Single-residue edits to a minibinder against isopentenyl-diphosphate delta-isomerase

The target was a bacterial isopentenyl-diphosphate delta-isomerase.

Target sequence: MEHVVLVDDYNKVLGTAPKDTVHTTDTPLHRGFSLFVFNRDKELLVTRRAYTKKTFPGKWTNTVCGHPQLNEAPEAAALRRLKDELGMTAGSVRVVAPYRYKVADIHGILENEICPILVGYANDDPHPNIAEVGQWKWMPWREFLTETANLPDEYSPWCIEEAVILQSTYFRK

Starting binder sequence: SLDDKIKEFDEALKEYEENNDEALIEILKKIFHEYHEELLKVEDKLPDETRDEYREKLREMAVAIIKADVQQ

This is the structural model for those sequences.
Amino acid sequence: MEHVVLVDDYNKVLGTAPKDTVHTTDTPLHRGFSLFVFNRDKELLVTRRAYTKKTFPGKWTNTVCGHPQLNEAPEAAALRRLKDELGMTAGSVRVVAPYRYKVADIHGILENEICPILVGYANDDPHPNIAEVGQWKWMPWREFLTETANLPDEYSPWCIEEAVILQSTYFRK
Amino acid sequence: SLDDKIKEFDEALKEYEENNDEALIEILKKIFHEYHEELLKVEDKLPDETRDEYREKLREMAVAIIKADVQQ
């Protein structure tokens, strides 16, 4: 059974909960991750959520997001989900910035995550799992930034916020 | 307060738009991070609709920062 890891404000493990029932109007804080994969030409792999996704169907977003399992490092979780969703692996996957968010969907169901931002590198094209990913493209980083600024409603809100964080820390200058 | 941070952001953005001073982009980013931190502290005390409005404002700040940043 897939689970999420419940944590306190300091990312200390409090327990686990089933993924399929943890999200309510009062979702406890749990671990997530957001992975950005770049190729050698500094293009971001941008993916479009499948239209069958319950939340944010059809939105463009960073390469992959997911939930670490108990005793799973965020880098390992990112590689596992990259493989499961996109049929890929990546090198040099590492956490590059902290991120945390708490947001409700249109039904009042709450996401509440400590969700570190990771960067990794790969040069091969994905082979997407169509249940998870509907489309994909390699985008030069500045084009990705420009498109999120011009068409923000086409993108997940978290990837826009995370892009600001990456510009402030990882891509400084 | 969150509303005070929104006002600070809006004022800095207006000044940036008038003079194109790169130093103001760093100020916008600072206000963004401070607003996000404050939002995290109070979110569980806010009505859902109000929390979502403040959350949307954070996204709007991010968009404005990115727009300013790509112009440089």

All structures were computed models of the target with the binder, and the binding outcomes drawn from them are predictions rather than measurements.

The first design carried R51T, in the binder's third helix, and left predicted affinity essentially unchanged. Arg51 had only grazed target Leu110, and the shorter threonine made no lasting contact. Nearby, binder Arg55 exchanged its hydrogen bond to target Tyr99 for one to the backbone of Lys102. Position 51 appeared to contribute little, and the starting design remained the incumbent.

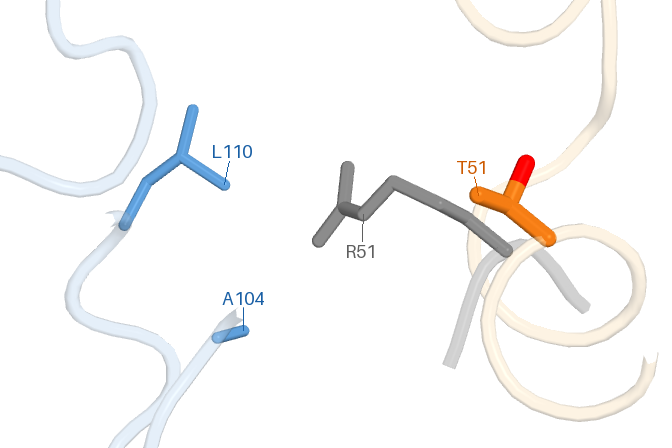
R51T is shown near target Ala104 and Leu110, with the old side chain in gray, the new one in orange and target residues in blue. Throughout, dashed lines are the polar contacts of just the one model drawn; a bond that most other predictions lack is treated as absent in the text.

With V63T, also in the third helix, the modelled interaction became much weaker. Threonine rested against target Ala149 and Pro152 just as valine had, and binder Lys29 gained contact with target Ser168, so the contacts alone did not explain the loss. Threonine has nearly the shape of valine but replaces a methyl group with a hydroxyl, which may be costly against a nonpolar surface.

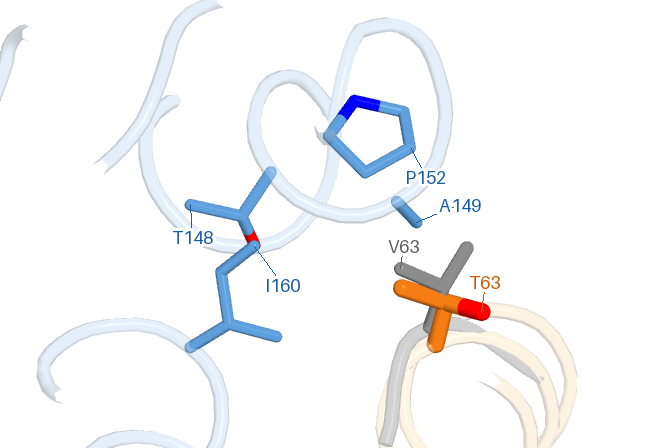
V63T is shown with target Thr148, Ala149, Pro152 and Ile160.

V70A, near the binder's C-terminus, was expected to reduce affinity sharply. Val70 had lain against target Leu145 and formed a hydrogen bond to Arg142 through its own backbone. Alanine kept neither interaction and only brushed target Thr146, while binder Ala62 lost contact with target Glu161. The larger side chain probably helped to seat this end of the helix.

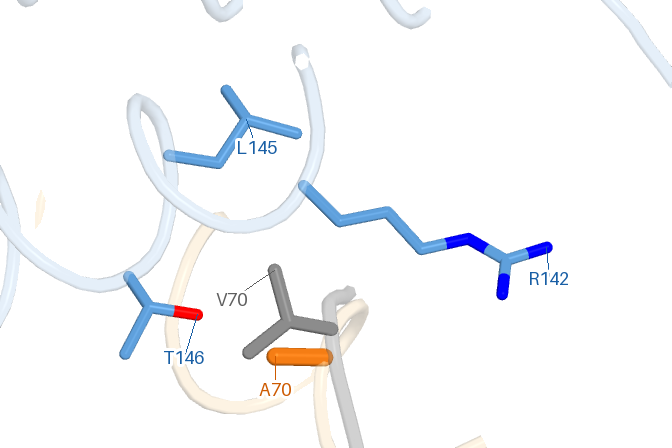
V70A is shown with target Arg142, Leu145 and Thr146.

The edit I66M, one helical turn earlier, was computed to be strongly unfavorable. Ile66 had contacted target Leu145, Ala149 and Val164. Methionine kept Val164 but traded the others for Thr148, Ile160 and Ala163. Binder Lys29 again reached target Ser168, and binder Ala62 again parted from target Glu161. The longer, more flexible side chain may have fitted poorly between the target's helices despite touching more of them.

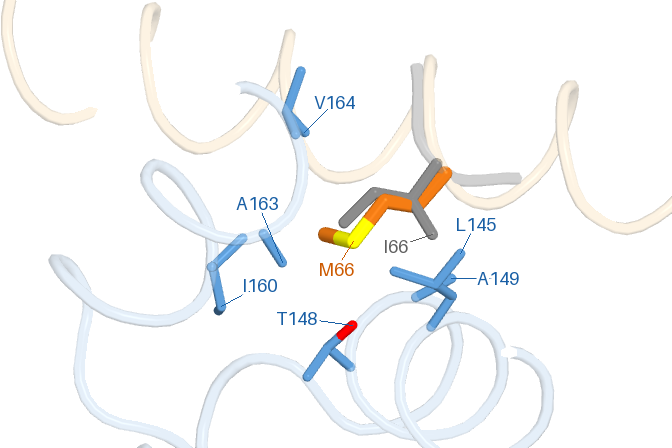
I66M is shown with target Leu145, Thr148, Ala149, Ile160, Ala163 and Val164.

D52Y, earlier in the third helix, weakened the modelled interaction. Neither aspartate nor tyrosine was in sustained contact with the target, and no contacts changed elsewhere. The edit exchanged a negative charge for an aromatic ring, but the interface offered no explanation for the result.

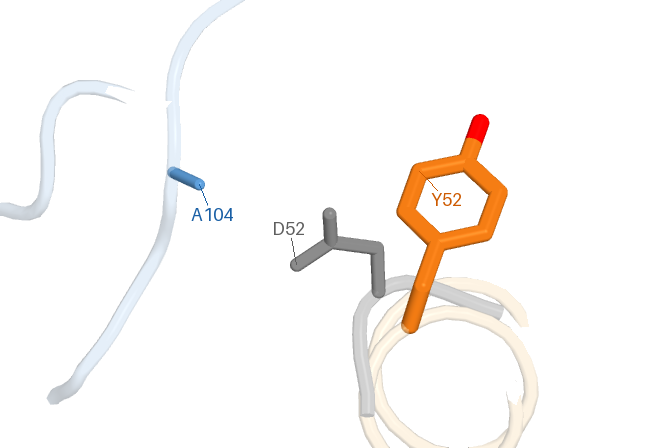
D52Y is shown near target Ala104.

The next design placed K29Y in the binder's second helix and was predicted to bind about as well as the incumbent. Lys29 had made only glancing contact with target Gln167 and Ser168. Tyrosine settled against target Val164, Ser168 and Arg172, and binder Asp69 gained a salt bridge to Arg172. However, binder Ala62 separated from target Ile160 and Glu161, as did binder Ile65 from target Val164. The gains and losses may have cancelled, and the edit was not kept.

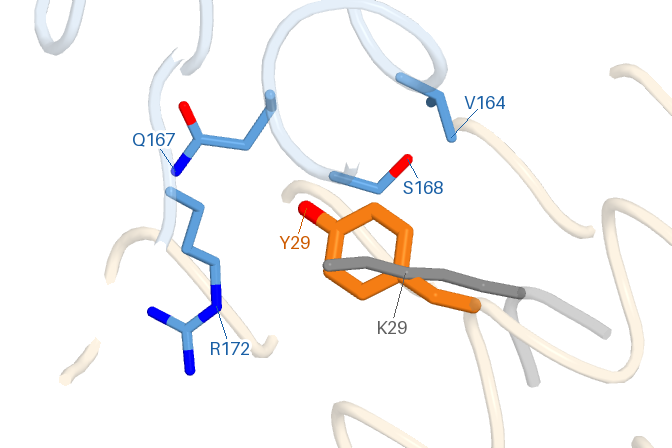
K29Y is shown with target Val164, Gln167, Ser168 and Arg172.

I66N was expected to enhance affinity. Asparagine retained isoleucine's contact with target Leu145, gave up those with Ala149 and Val164, and formed a hydrogen bond to the backbone of target Ile160. A short amide can donate such a bond to a backbone carbonyl, which a hydrocarbon side chain cannot, and this plausibly outweighed the lost nonpolar contact. The design became the incumbent, and Asn66 was carried forward.

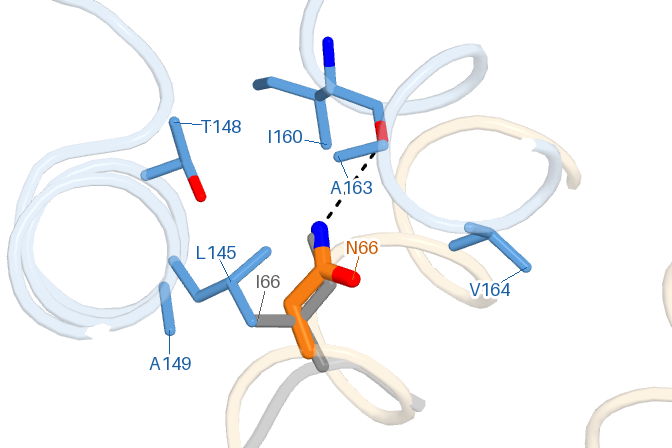
I66N is shown with target Leu145, Thr148, Ala149, Ile160, Ala163 and Val164.

For R55W, in the third helix, the modelled interaction was far weaker. Arg55 had hydrogen-bonded to target Tyr99, lain along Tyr101 and Val103, and formed a salt bridge with Glu161, thereby linking a target strand to a target helix. Tryptophan could not supply that charge. The binder adopted a different pose, with Trp55 against target Leu145 and Gln167, which suggested that the arginine helped to set its orientation.

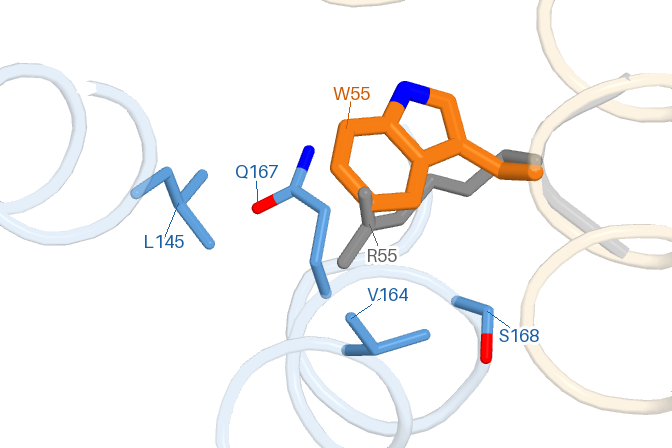
R55W is shown with the two binders superimposed, alongside target Leu145, Val164, Gln167 and Ser168.

V63W was computed to be highly unfavorable. The variant could not be placed reliably on the target, so its contacts could not be interpreted. The indole ring was probably too large for the space that valine occupied beside target Ala149 and Pro152.

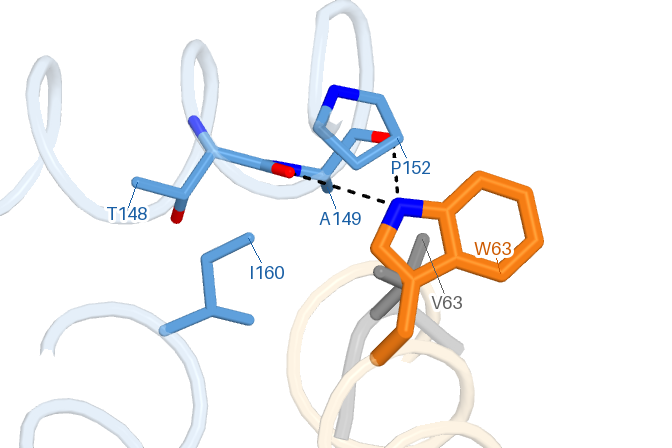
V63W is shown with target Thr148, Ala149, Pro152 and Ile160.

The neighboring edit A62E was expected to reduce affinity greatly. Ala62 had sat against target Ile160 and Glu161, whereas the glutamate variant yielded no dependable model of the complex. A longer, negatively charged side chain could both crowd this spot and repel Glu161, although the design did not separate these effects.

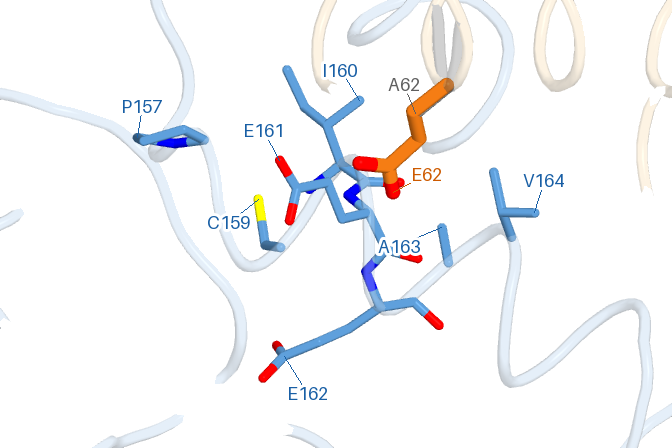
A62E is shown overlaid on the incumbent's pose, with target Pro157, Ile160, Glu161 and Val164 among the residues drawn.

With N66L, the modelled interaction became weaker. Leucine touched target Ala149, Ala163 and Val164, but lacked asparagine's contact with Leu145 and its hydrogen bond to the Ile160 backbone. Binder Arg55 also moved its hydrogen bond from target Tyr99 to the Lys102 backbone and left Val103. Because leucine is close to asparagine in shape, the comparison suggested that the polar group mattered.

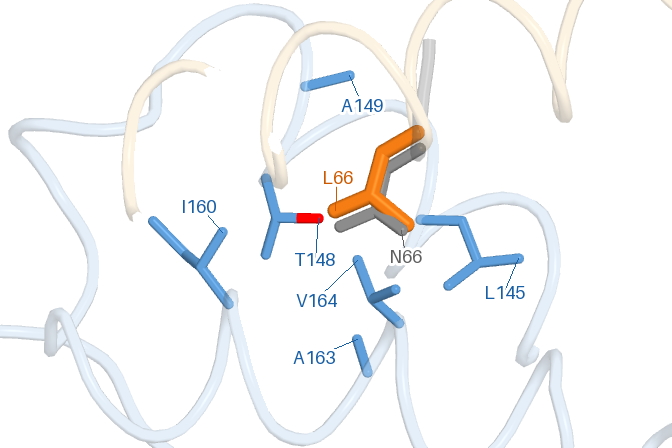
N66L is shown with target Leu145, Thr148, Ala149, Ile160, Ala163 and Val164.

N66F brought a large drop in predicted affinity. The ring contacted target Leu145, Ala163 and Val164 but could not replace the hydrogen bond to Ile160. Binder Ala62 lost target Ile160 and Glu161, and binder Ile65 lost target Val164, consistent with a bulky group pushing the helix away. A new salt bridge between binder Asp44 and target Arg100 did not compensate.

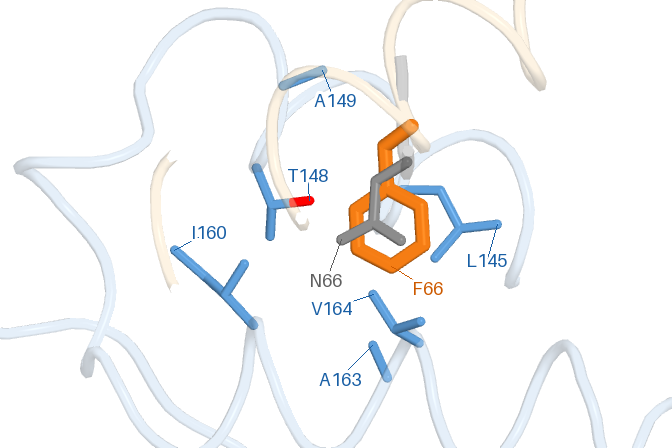
N66F is shown with target Leu145, Thr148, Ala149, Ile160, Ala163 and Val164.

The edit N66R was computed to be very unfavorable, and the position of this binder on the target remained uncertain. Arginine can donate hydrogen bonds, but it is much longer than asparagine and carries a charge, which probably suited it poorly to the largely nonpolar surroundings of target Leu145 and Ile160.

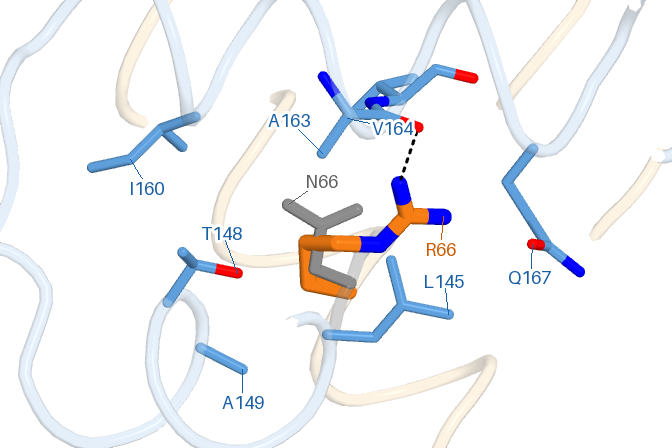
N66R is shown with target Leu145, Thr148, Ala149, Ile160, Ala163, Val164 and Gln167.

V63K made the modelled interaction considerably weaker. Lysine still touched target Ala149 and Pro152, but binder Arg59 lost its hydrogen bond to the Pro152 backbone, and binder Arg55 lost its interactions with target Tyr99 and Val103. Binder Lys29, Asn66 and Asp69 gained interactions with target Ser168, Thr148 and Arg142, respectively, without offsetting the loss. Together with the threonine and tryptophan designs, this suggested that position 63 needed to be both compact and nonpolar.

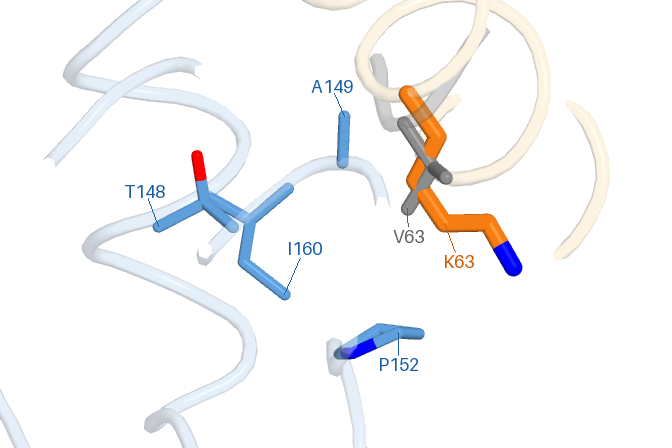
V63K is shown with target Thr148, Ala149, Pro152 and Ile160.

N66Q was expected to reduce affinity substantially. Glutamine lay against target Leu145, Ala149 and Val164, much as the original isoleucine had, and made no hydrogen bond to the Ile160 backbone. Binder Asp69 gained a backbone hydrogen bond to target Arg142, while binder Arg55 lost contact with target Val103. Glutamine differs from asparagine by only a methylene group, so the placement of the amide appeared to matter, and polarity alone was not enough.

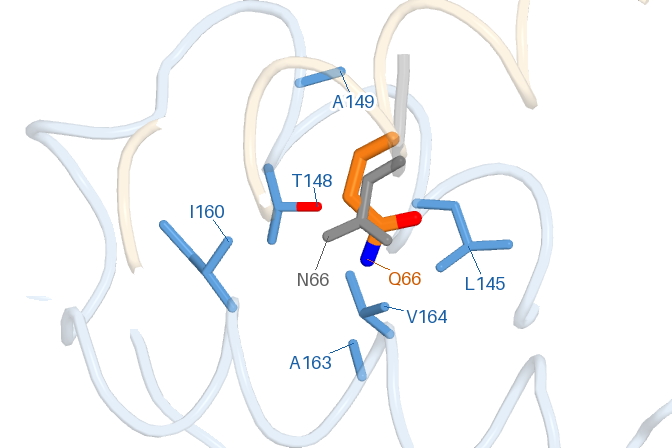
N66Q is shown with target Leu145, Thr148, Ala149, Ile160, Ala163 and Val164.

With D69T, near the end of the third helix, the modelled interaction became stronger. Threonine preserved aspartate's hydrogen bond to target Gln167 and added close packing against Gln167 and Leu145, presumably helped by its methyl group and lack of charge. Binder Asn66 also gained hydrogen bonds to target Thr148 and Gln167, and binder Lys29 came into contact with Gln167. The benefit may therefore have extended to the surrounding polar network. This design became the incumbent.

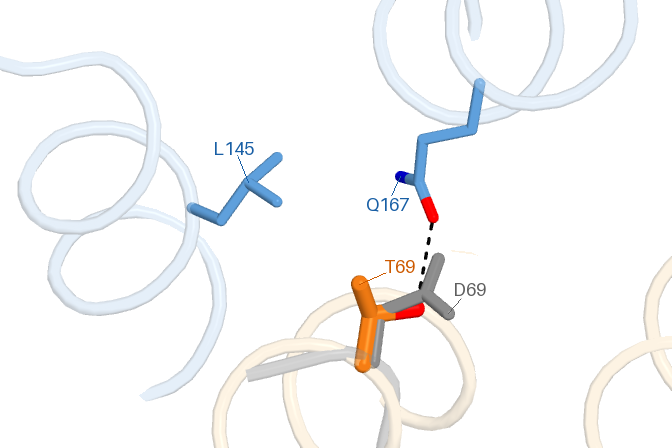
D69T is shown with target Leu145 and Gln167.

The best design overall combined I66N and D69T. Its interface was modelled with confidence, and its predicted affinity was far higher than that of the starting design.

Final binder sequence: SLDDKIKEFDEALKEYEENNDEALIEILKKIFHEYHEELLKVEDKLPDETRDEYREKLREMAVAINKATVQQ

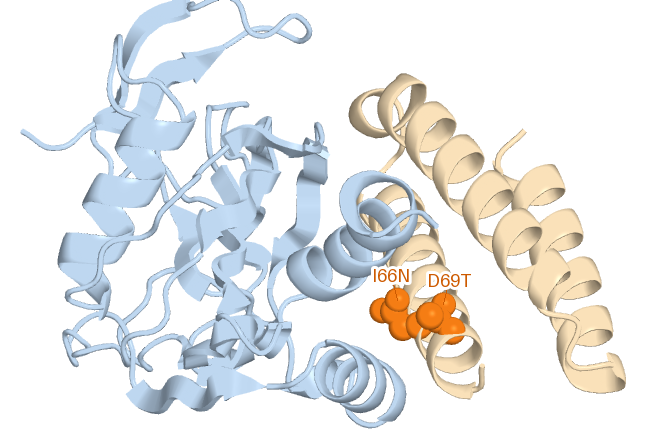
The whole final complex is shown with the target in pale blue, the binder in pale orange and the edited side chains, Asn66 and Thr69, as orange spheres.

For this target, the predictions favored an interface carried largely by the binder's third helix. They favored arginine at position 55, spanning target Tyr99 and Glu161, alanine at 62 against Ile160 and Glu161, and compact, nonpolar valines at 63 against Ala149 and Pro152 and at 70 against Leu145. Position 66 was best served by a short amide bonding to the target Ile160 backbone, and position 69 by a small, neutral side chain able to bond to Gln167 while covering Leu145. Binder Phe32, His33, His36, Leu40, Glu43, Leu58, Arg59 and Ile65 also contacted the target but were not varied, so their preferences remained untested. Positions 29 and 51 each tolerated the edit tried.

The predictions disfavored bulk or polarity at 63, glutamate at 62, tryptophan at 55, alanine at 70 and, for no evident reason, tyrosine at 52. At 66, nonpolar side chains and longer polar ones both fell short of asparagine. Across the designs, close fit and well-placed hydrogen bonds were favored over added side-chain size.